# Substitutions in a nanobody against the transcription modulator YdgT

The target was the transcription modulator YdgT from Pantoea.

Target sequence: MTAHDYLLKFRKVNNSDSLEKLFDHLNYSLTNDIEIINMYRAADHRRAELVSGGRLYDLGCVPKTVWRYVV

Starting nanobody, numbered sequentially along the chain: EVQLVESGGGLVQPGGSLTLSCAASGSISSFSAIAWYRQAPGKKRELVAGIIYRFRKIYMDSVKGRFTISRDNAKNSVYLQMNSLRAEDTAVYYCAASRYAKISNPEDLRYWGQGTLVTVSS

Co-folded model of the target and the binder:
């Protein structure tokens, strides 16, 4: 699965608690390095979307100023 | 809240070795980036080594081949093995972490330890 595919999975949840539960599940269950990297990139992106009030950004297009709010 | 605590600093001779440890009070698997920074007197804080995306390791050029970053998720710890130490490695070493995989600028990291002093002197 690509980073975009994982992003679509993460977009099915709408709050940080649900996102982190799904992230933890995938982080525990995935064994392929490329899939793990793609999953981590998507999780970073979705964390940024959620702190932006749920605004959707194309992958790789999160504004630099948004990242300061990801805690 | 996750806290980071460094240990393992000290005085060592040139050519010697030290292992720095960074213990986290919570799960380190929740961080997309964990890194070691260092700051020598009168200099800017600089990235030494980092782990992003769970296992992708990044090193500054001057430490490649001498330093190794590693993580132990069971102990919630990250390590910096420092070999072939030089006087120029003298600095306060900081453990830092972020929930997203950016480590090139200290301002990108939200979680910092207190620092541990490494002195390389004969």
């Amino acid at each position: 699965m690509t980073a975009h595919d994982y992003l679509l999975k993460f977009r099915k949840v709408n709050n940080s608690d649900s996102l982190e539960k799904l992230f933890d599940h995938l982080n525990y269950s995935l064994t392929n390095d490329i899939e793990i990297i793609n999953m981590y990139r998507a999780a970073d992106h979705r964390r940024a979307e959620l702190v932006s009030g749920g605004r959707l950004y194309d992958l790789g297009c999160v504004p630099k100023t948004v990242w300061r709010y990801v805690v | 809240e996750v806290q980071l605590v460094e240990s393992g600093g000290g005085l060592v001779q040139p050519g010697g070795s030290l292992t720095l440890s960074c213990a986290a009070s919570g799960s380190i698997s929740s961080f997309s980036a964990i890194a070691w920074y260092r700051q020598a007197p009168g200099k800017k804080r600089e990235l030494v080594a980092g782990i992003i995306y769970r296992f992708r390791k990044i090193y500054m050029d001057s430490v490649k081949g001498r330093f190794t970053i590693s993580r132990d998720n069971a102990k919630n710890s990250v390590y910096l093995q420092m070999n072939s130490l030089r006087a120029e490695d003298t600095a306060v070493y900081y453990c830092a972490a972020s929930r997203y995989a950016k480590i090139s600028n200290p301002e990108d990291l939200r979680y910092w330890g207190q620092g541990t002093l490494v002195t390389v002197s004969s």

All structures and binding outcomes here were predicted by computation, and none was measured.

## Step 1: R99S

R99S, in the nanobody's CDR3, came out far behind the starting design in the prediction. The arginine had rested against target V71 and hydrogen-bonded to its backbone, while its own backbone bonded to target R47. With serine, the nanobody could not be placed reliably, perhaps because so short a side chain cannot reach V71. The starting design remained the template, the best design so far and the basis for the next substitution.

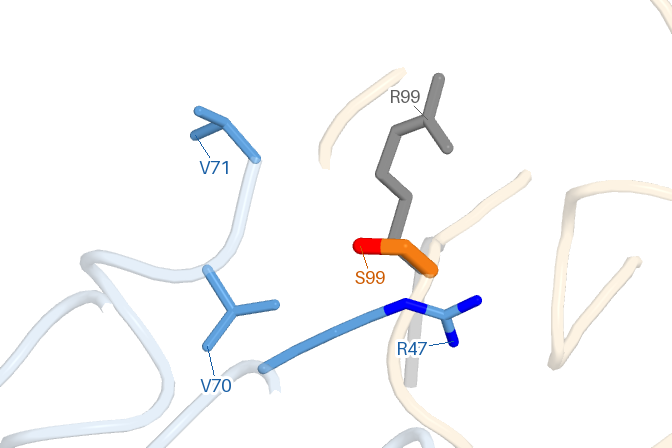
R99S laid onto the earlier design's pose, with the old side chain in gray, the new one in orange and target R47, V70 and V71 in blue. Here and below, any dashes link polar atoms that lie close in one sampled model; the description keeps to bonds found in a majority of the models.

## Step 2: K102G

The predicted effect of K102G, also in CDR3, was strongly negative. The lysine had made no persistent contact with YdgT, yet the variant had no convincing binding mode, so the contacts did not explain the result. Glycine may have loosened the loop.

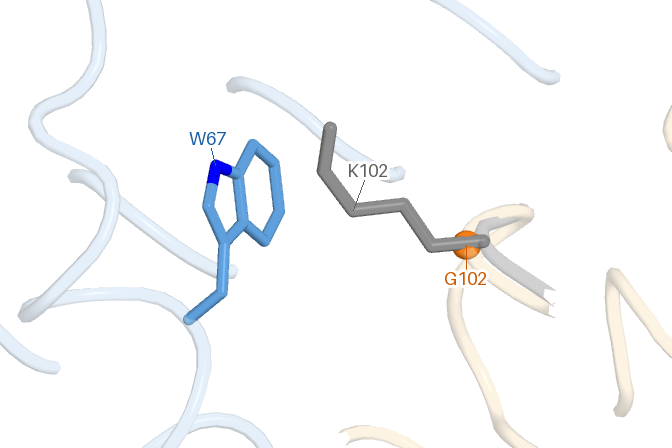
K102G laid onto the earlier design's pose, with target W67.

## Step 3: R56I

In CDR2, R56I was predicted to strengthen binding greatly. Whereas the arginine had found no stable partner, isoleucine settled against target I37, which the nanobody's Y53 and F55 already touched. Trading a flexible, charged side chain for a compact, nonpolar one probably extended this hydrophobic cluster. The variant became the template.

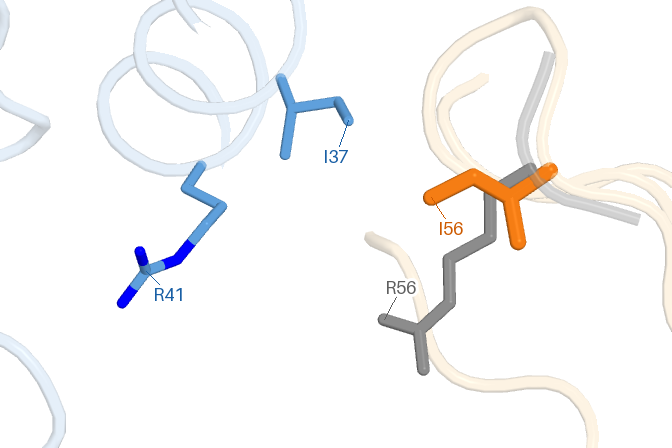
R56I with target I37 and R41.

## Step 4: S32I

With S32I in CDR1, the modelled interaction got much weaker. Serine had hydrogen-bonded to target D44, and the isoleucine variant gave no dependable complex. A bulkier side chain with no hydroxyl would be expected to crowd the carboxylate while depriving it of a partner.

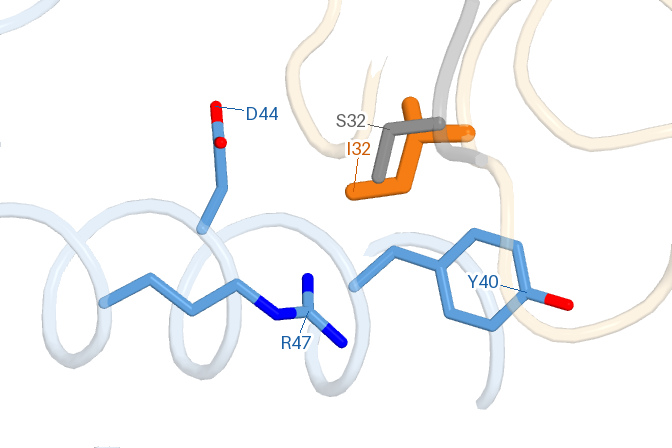
S32I with target Y40, D44 and R47.

## Step 5: S30D

S30D, another CDR1 substitution, was expected to hurt binding. The serine had only grazed target E20, F23 and R47, but aspartate brought a negative charge close to target D24. Repulsion was the likely cost, and the template kept its serine.

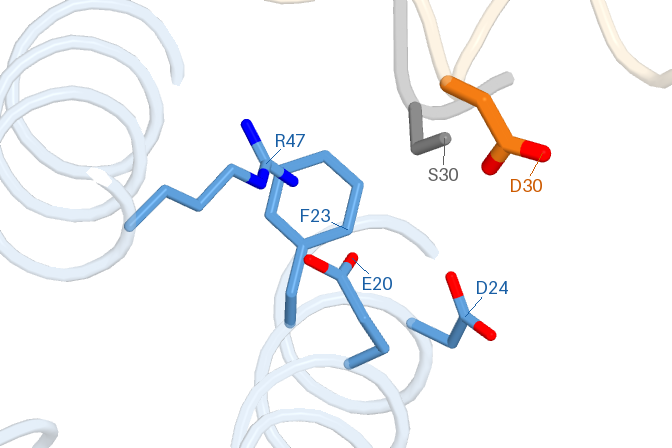
S30D with target E20, F23, D24 and R47.

## Step 6: Y53D

The CDR2 substitution Y53D had a large negative predicted effect. The tyrosine had lain across target I37, Y40 and R41, and with aspartate no trustworthy arrangement emerged. A small carboxylate presumably could not replace a ring covering that much helical surface, particularly near the acidic target D44.

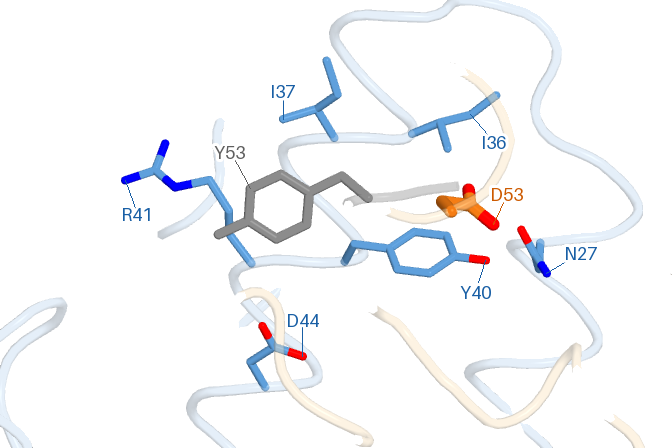
Y53D laid onto the earlier design's pose, with target N27, I36, I37, Y40, R41 and D44.

## Step 7: S30L

S30L came out about level with the template in the prediction and was not kept. Serine had brushed target E20, F23 and R47, and leucine formed no lasting contact. Next door in CDR1, S29 gained a hydrogen bond to target N27 and lost its backbone bond to target Y40. The extra hydrophobic surface apparently found nowhere to bury itself.

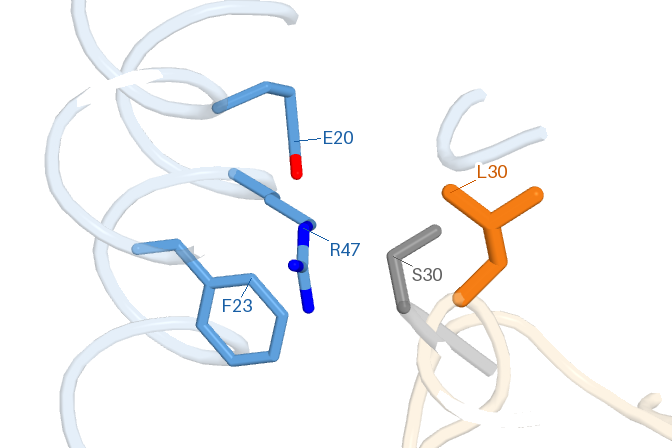
S30L with target E20, F23 and R47.

## Step 8: F55H

F55H, in CDR2, was predicted to weaken binding sharply. Phenylalanine had pressed against target D33, I36 and I37. Histidine held on to D33 and I36 but lost I37, suggesting that a more polar ring suited this largely aliphatic patch poorly. A new hydrogen bond from the nanobody's R54 to the backbone of target L30 did not compensate.

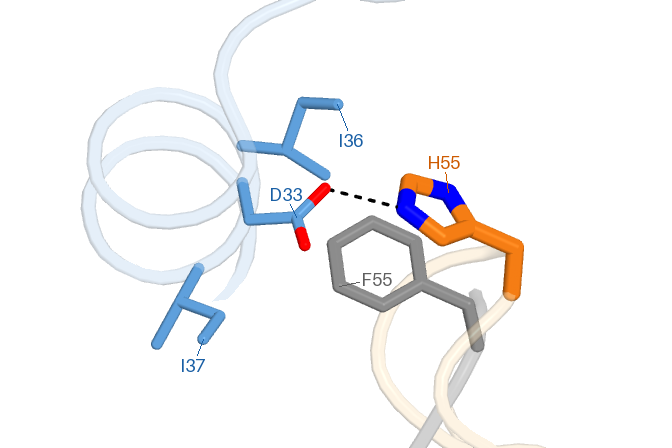
F55H with target D33, I36 and I37.

## Step 9: R99Y

The prediction put R99Y far behind the template. Tyrosine leaned on target R47 and V71 but lacked the arginine's hydrogen bonds to them, and neighbouring Y100 in CDR3 came away from target V70. The nanobody's S29 gained a backbone bond to target N27. Although R99 had sat near the like charge of target R47, its polar contacts seemed to outweigh that penalty.

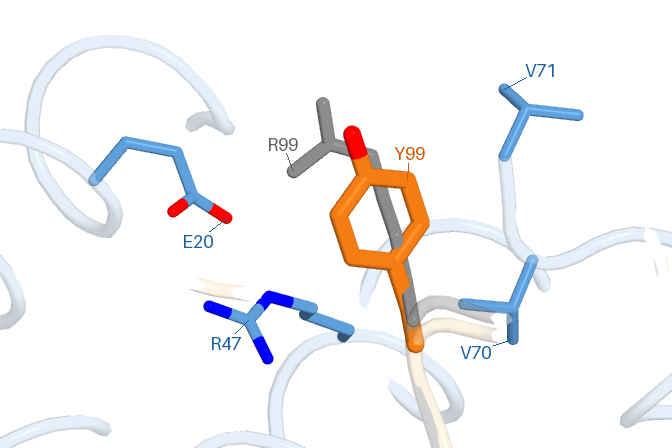
R99Y with target E20, R47, V70 and V71.

## Step 10: Y100L

Y100L made the modelled interaction far weaker. This CDR3 tyrosine had nestled against target D44, W67 and V70, whereas the leucine variant could not be positioned with any certainty. Hydrophobicity alone seemed insufficient at a site where a flat ring could meet both a tryptophan and a polar residue.

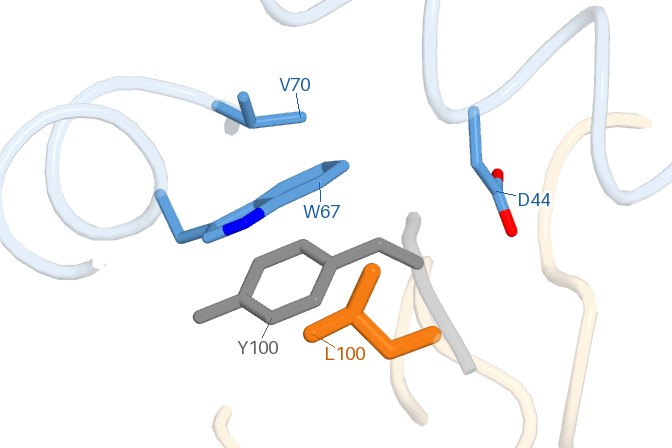
Y100L with target D44, W67 and V70.

## Step 11: R99S

On the template carrying I56, R99S again had a strongly negative predicted effect. Arginine had linked CDR3 to target R47 and V71, and serine once more left the complex poorly defined. The improved CDR2 apparently could not make up for that loss.

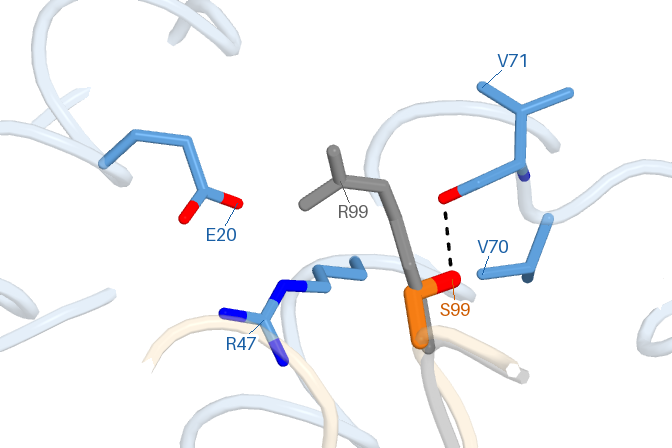
R99S with target E20, R47, V70 and V71.

## Step 12: S29N

The CDR1 substitution S29N left predicted binding essentially unchanged and was not carried forward. Serine and asparagine each bonded to target Y40 through the nanobody's backbone, which may be why the side chain mattered little. The nanobody's Y53 picked up a hydrogen bond to target D44, with no evident net benefit.

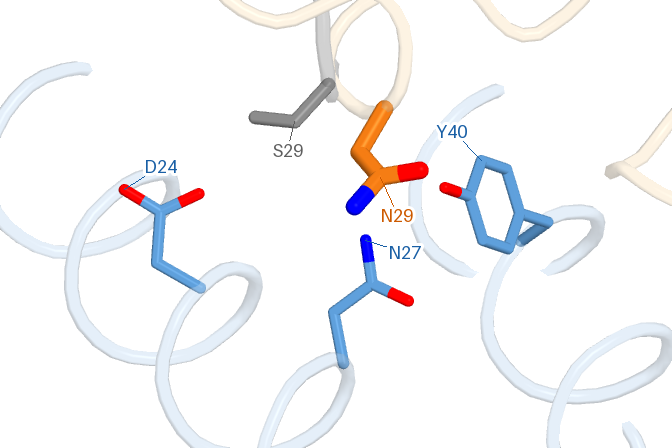
S29N with target D24, N27 and Y40.

## Step 13: F55N

F55N was expected to hurt binding badly. In place of the phenylalanine's close fit against target D33, I36 and I37, asparagine merely skimmed D33 and I36. Elsewhere in the nanobody, R54 gained the bond to the backbone of target L30, and Y100 lost touch with target V70. As with histidine, a polar group seemed a poor match for the target's isoleucines.

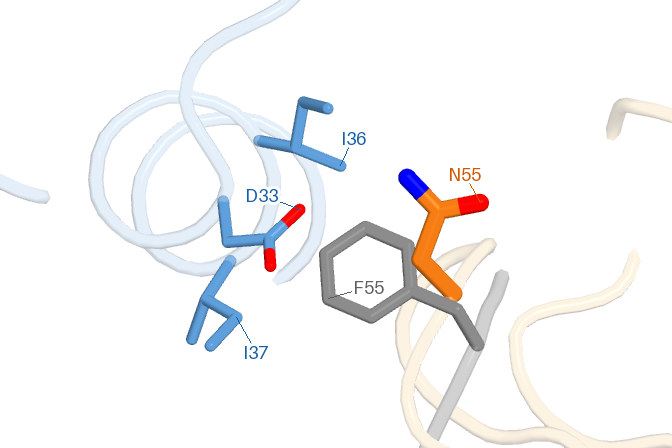
F55N with target D33, I36 and I37.

## Step 14: R110E

Reversing a CDR3 charge with R110E was predicted to weaken binding severely. The arginine had lain along target R68 and hydrogen-bonded to its backbone, and with glutamate no credible complex formed. An acid might look a natural partner for R68, but a backbone carbonyl needs a donor, so the loss of arginine's reach and donor groups was probably what counted.

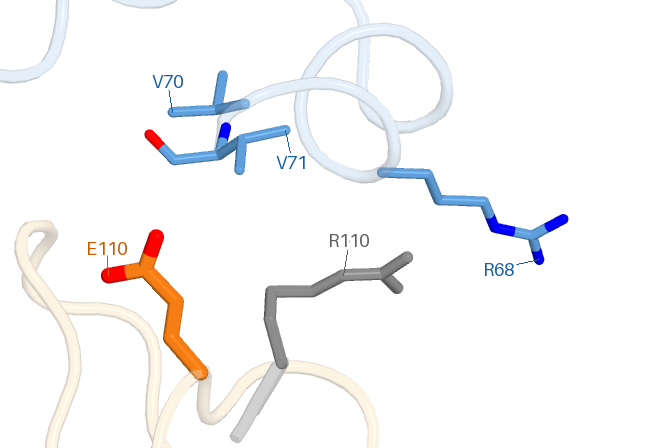
R110E with target R68, V70 and V71.

## Step 15: F55V

F55V came out ahead in the prediction and joined I56 in the template. Valine preserved the contacts with target D33, I36 and I37, suggesting that nonpolar character mattered more here than a ring. The nanobody's R54 bonded to the backbone of target L30, but it had also done so with histidine and asparagine, so that alone could not explain the gain. The improvement came despite losses in CDR3, where R99 gave up its backbone bond to target R47 and Y100 drew away from target D44 and V70.

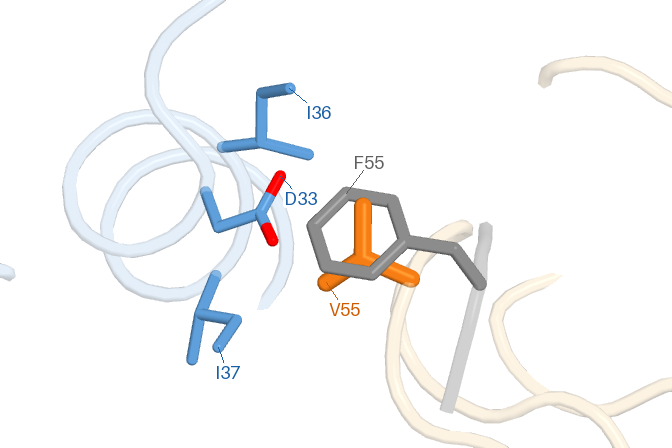
F55V with target D33, I36 and I37.

## Step 16: A101G

The modelled interaction got stronger with A101G in CDR3, and the template took on this substitution. Alanine, whose backbone had bonded to target D44 in the starting design, by now made only glancing contact, and glycine restored the bond. The nanobody's Y53 also hydrogen-bonded to D44, Y100 returned to it, and R99 recovered its backbone bond to target R47, although S30 lost contact with target F23. Removing the methyl group may have let the loop sit more snugly on the helix.

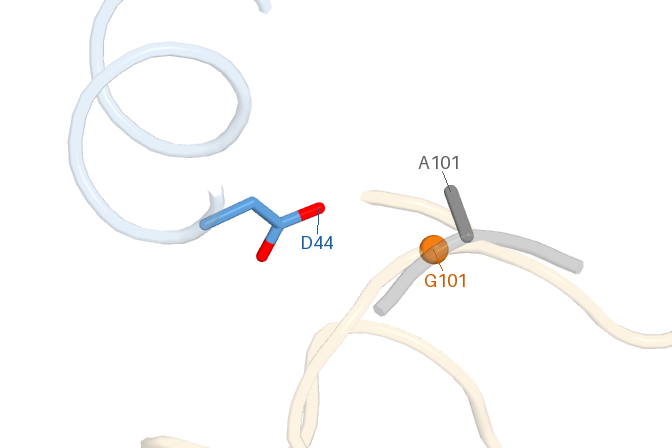
A101G with target D44.

## Step 17: Y100V

For Y100V the predicted effect was negative, and tyrosine stayed. In this template the ring touched target D44, W67 and V70, while valine retained only W67 and V70. It was probably too short to span the whole site.

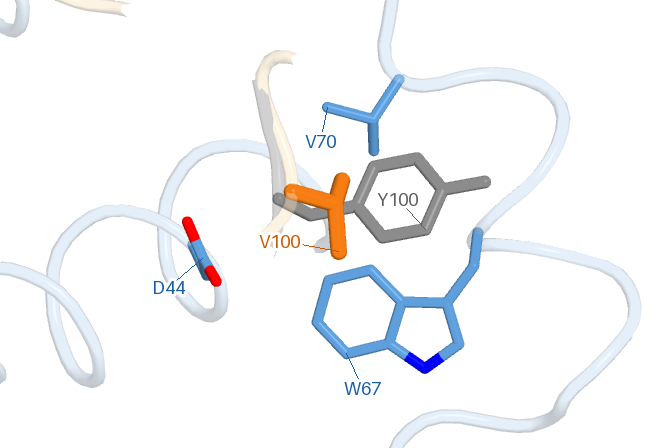
Y100V with target D44, W67 and V70.

## The final design: F55V+R56I+A101G

The best design overall carried F55V+R56I+A101G. It came out far ahead of the start in the prediction, with a confidently modelled interface.

Final sequence: EVQLVESGGGLVQPGGSLTLSCAASGSISSFSAIAWYRQAPGKKRELVAGIIYRVIKIYMDSVKGRFTISRDNAKNSVYLQMNSLRAEDTAVYYCAASRYGKISNPEDLRYWGQGTLVTVSS

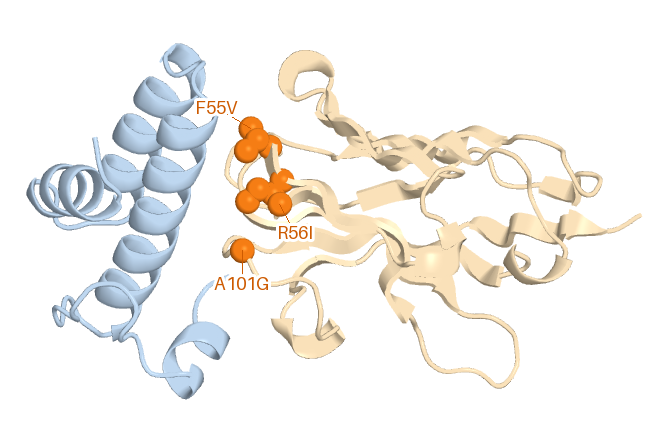
The whole final complex, with the target in pale blue, the nanobody in pale orange and the side chains that differ from the start as orange spheres.

## What YdgT wanted from a binder

The predictions favored nonpolar cover for the helical surface around target I36, I37 and Y40. CDR2 supplied it with tyrosine at 53, valine at 55 and isoleucine at 56, while its R54 lay against the same surface and hydrogen-bonded to target N27 and L30. Around target D44 they favored small nanobody residues able to hydrogen-bond, namely serine at 32 and, through its backbone, glycine at 101. The target's C-terminal stretch, W67 to V71, was best served by tyrosine at nanobody position 100 and by arginines at 99 and 110 reaching the target backbone.

The nanobody changes to avoid, on these predictions, were polar residues at 55, aspartate at 30 or 53, hydrophobic bulk at 32, aliphatic replacements at 100 and loss of the arginine at 99 or 110. Glycine was expected to help at 101 but to hurt badly at 102, so even a residue with no lasting target contact was not necessarily free to change. Positions 29 and 30 tolerated the uncharged substitutions tried, with no predicted gain.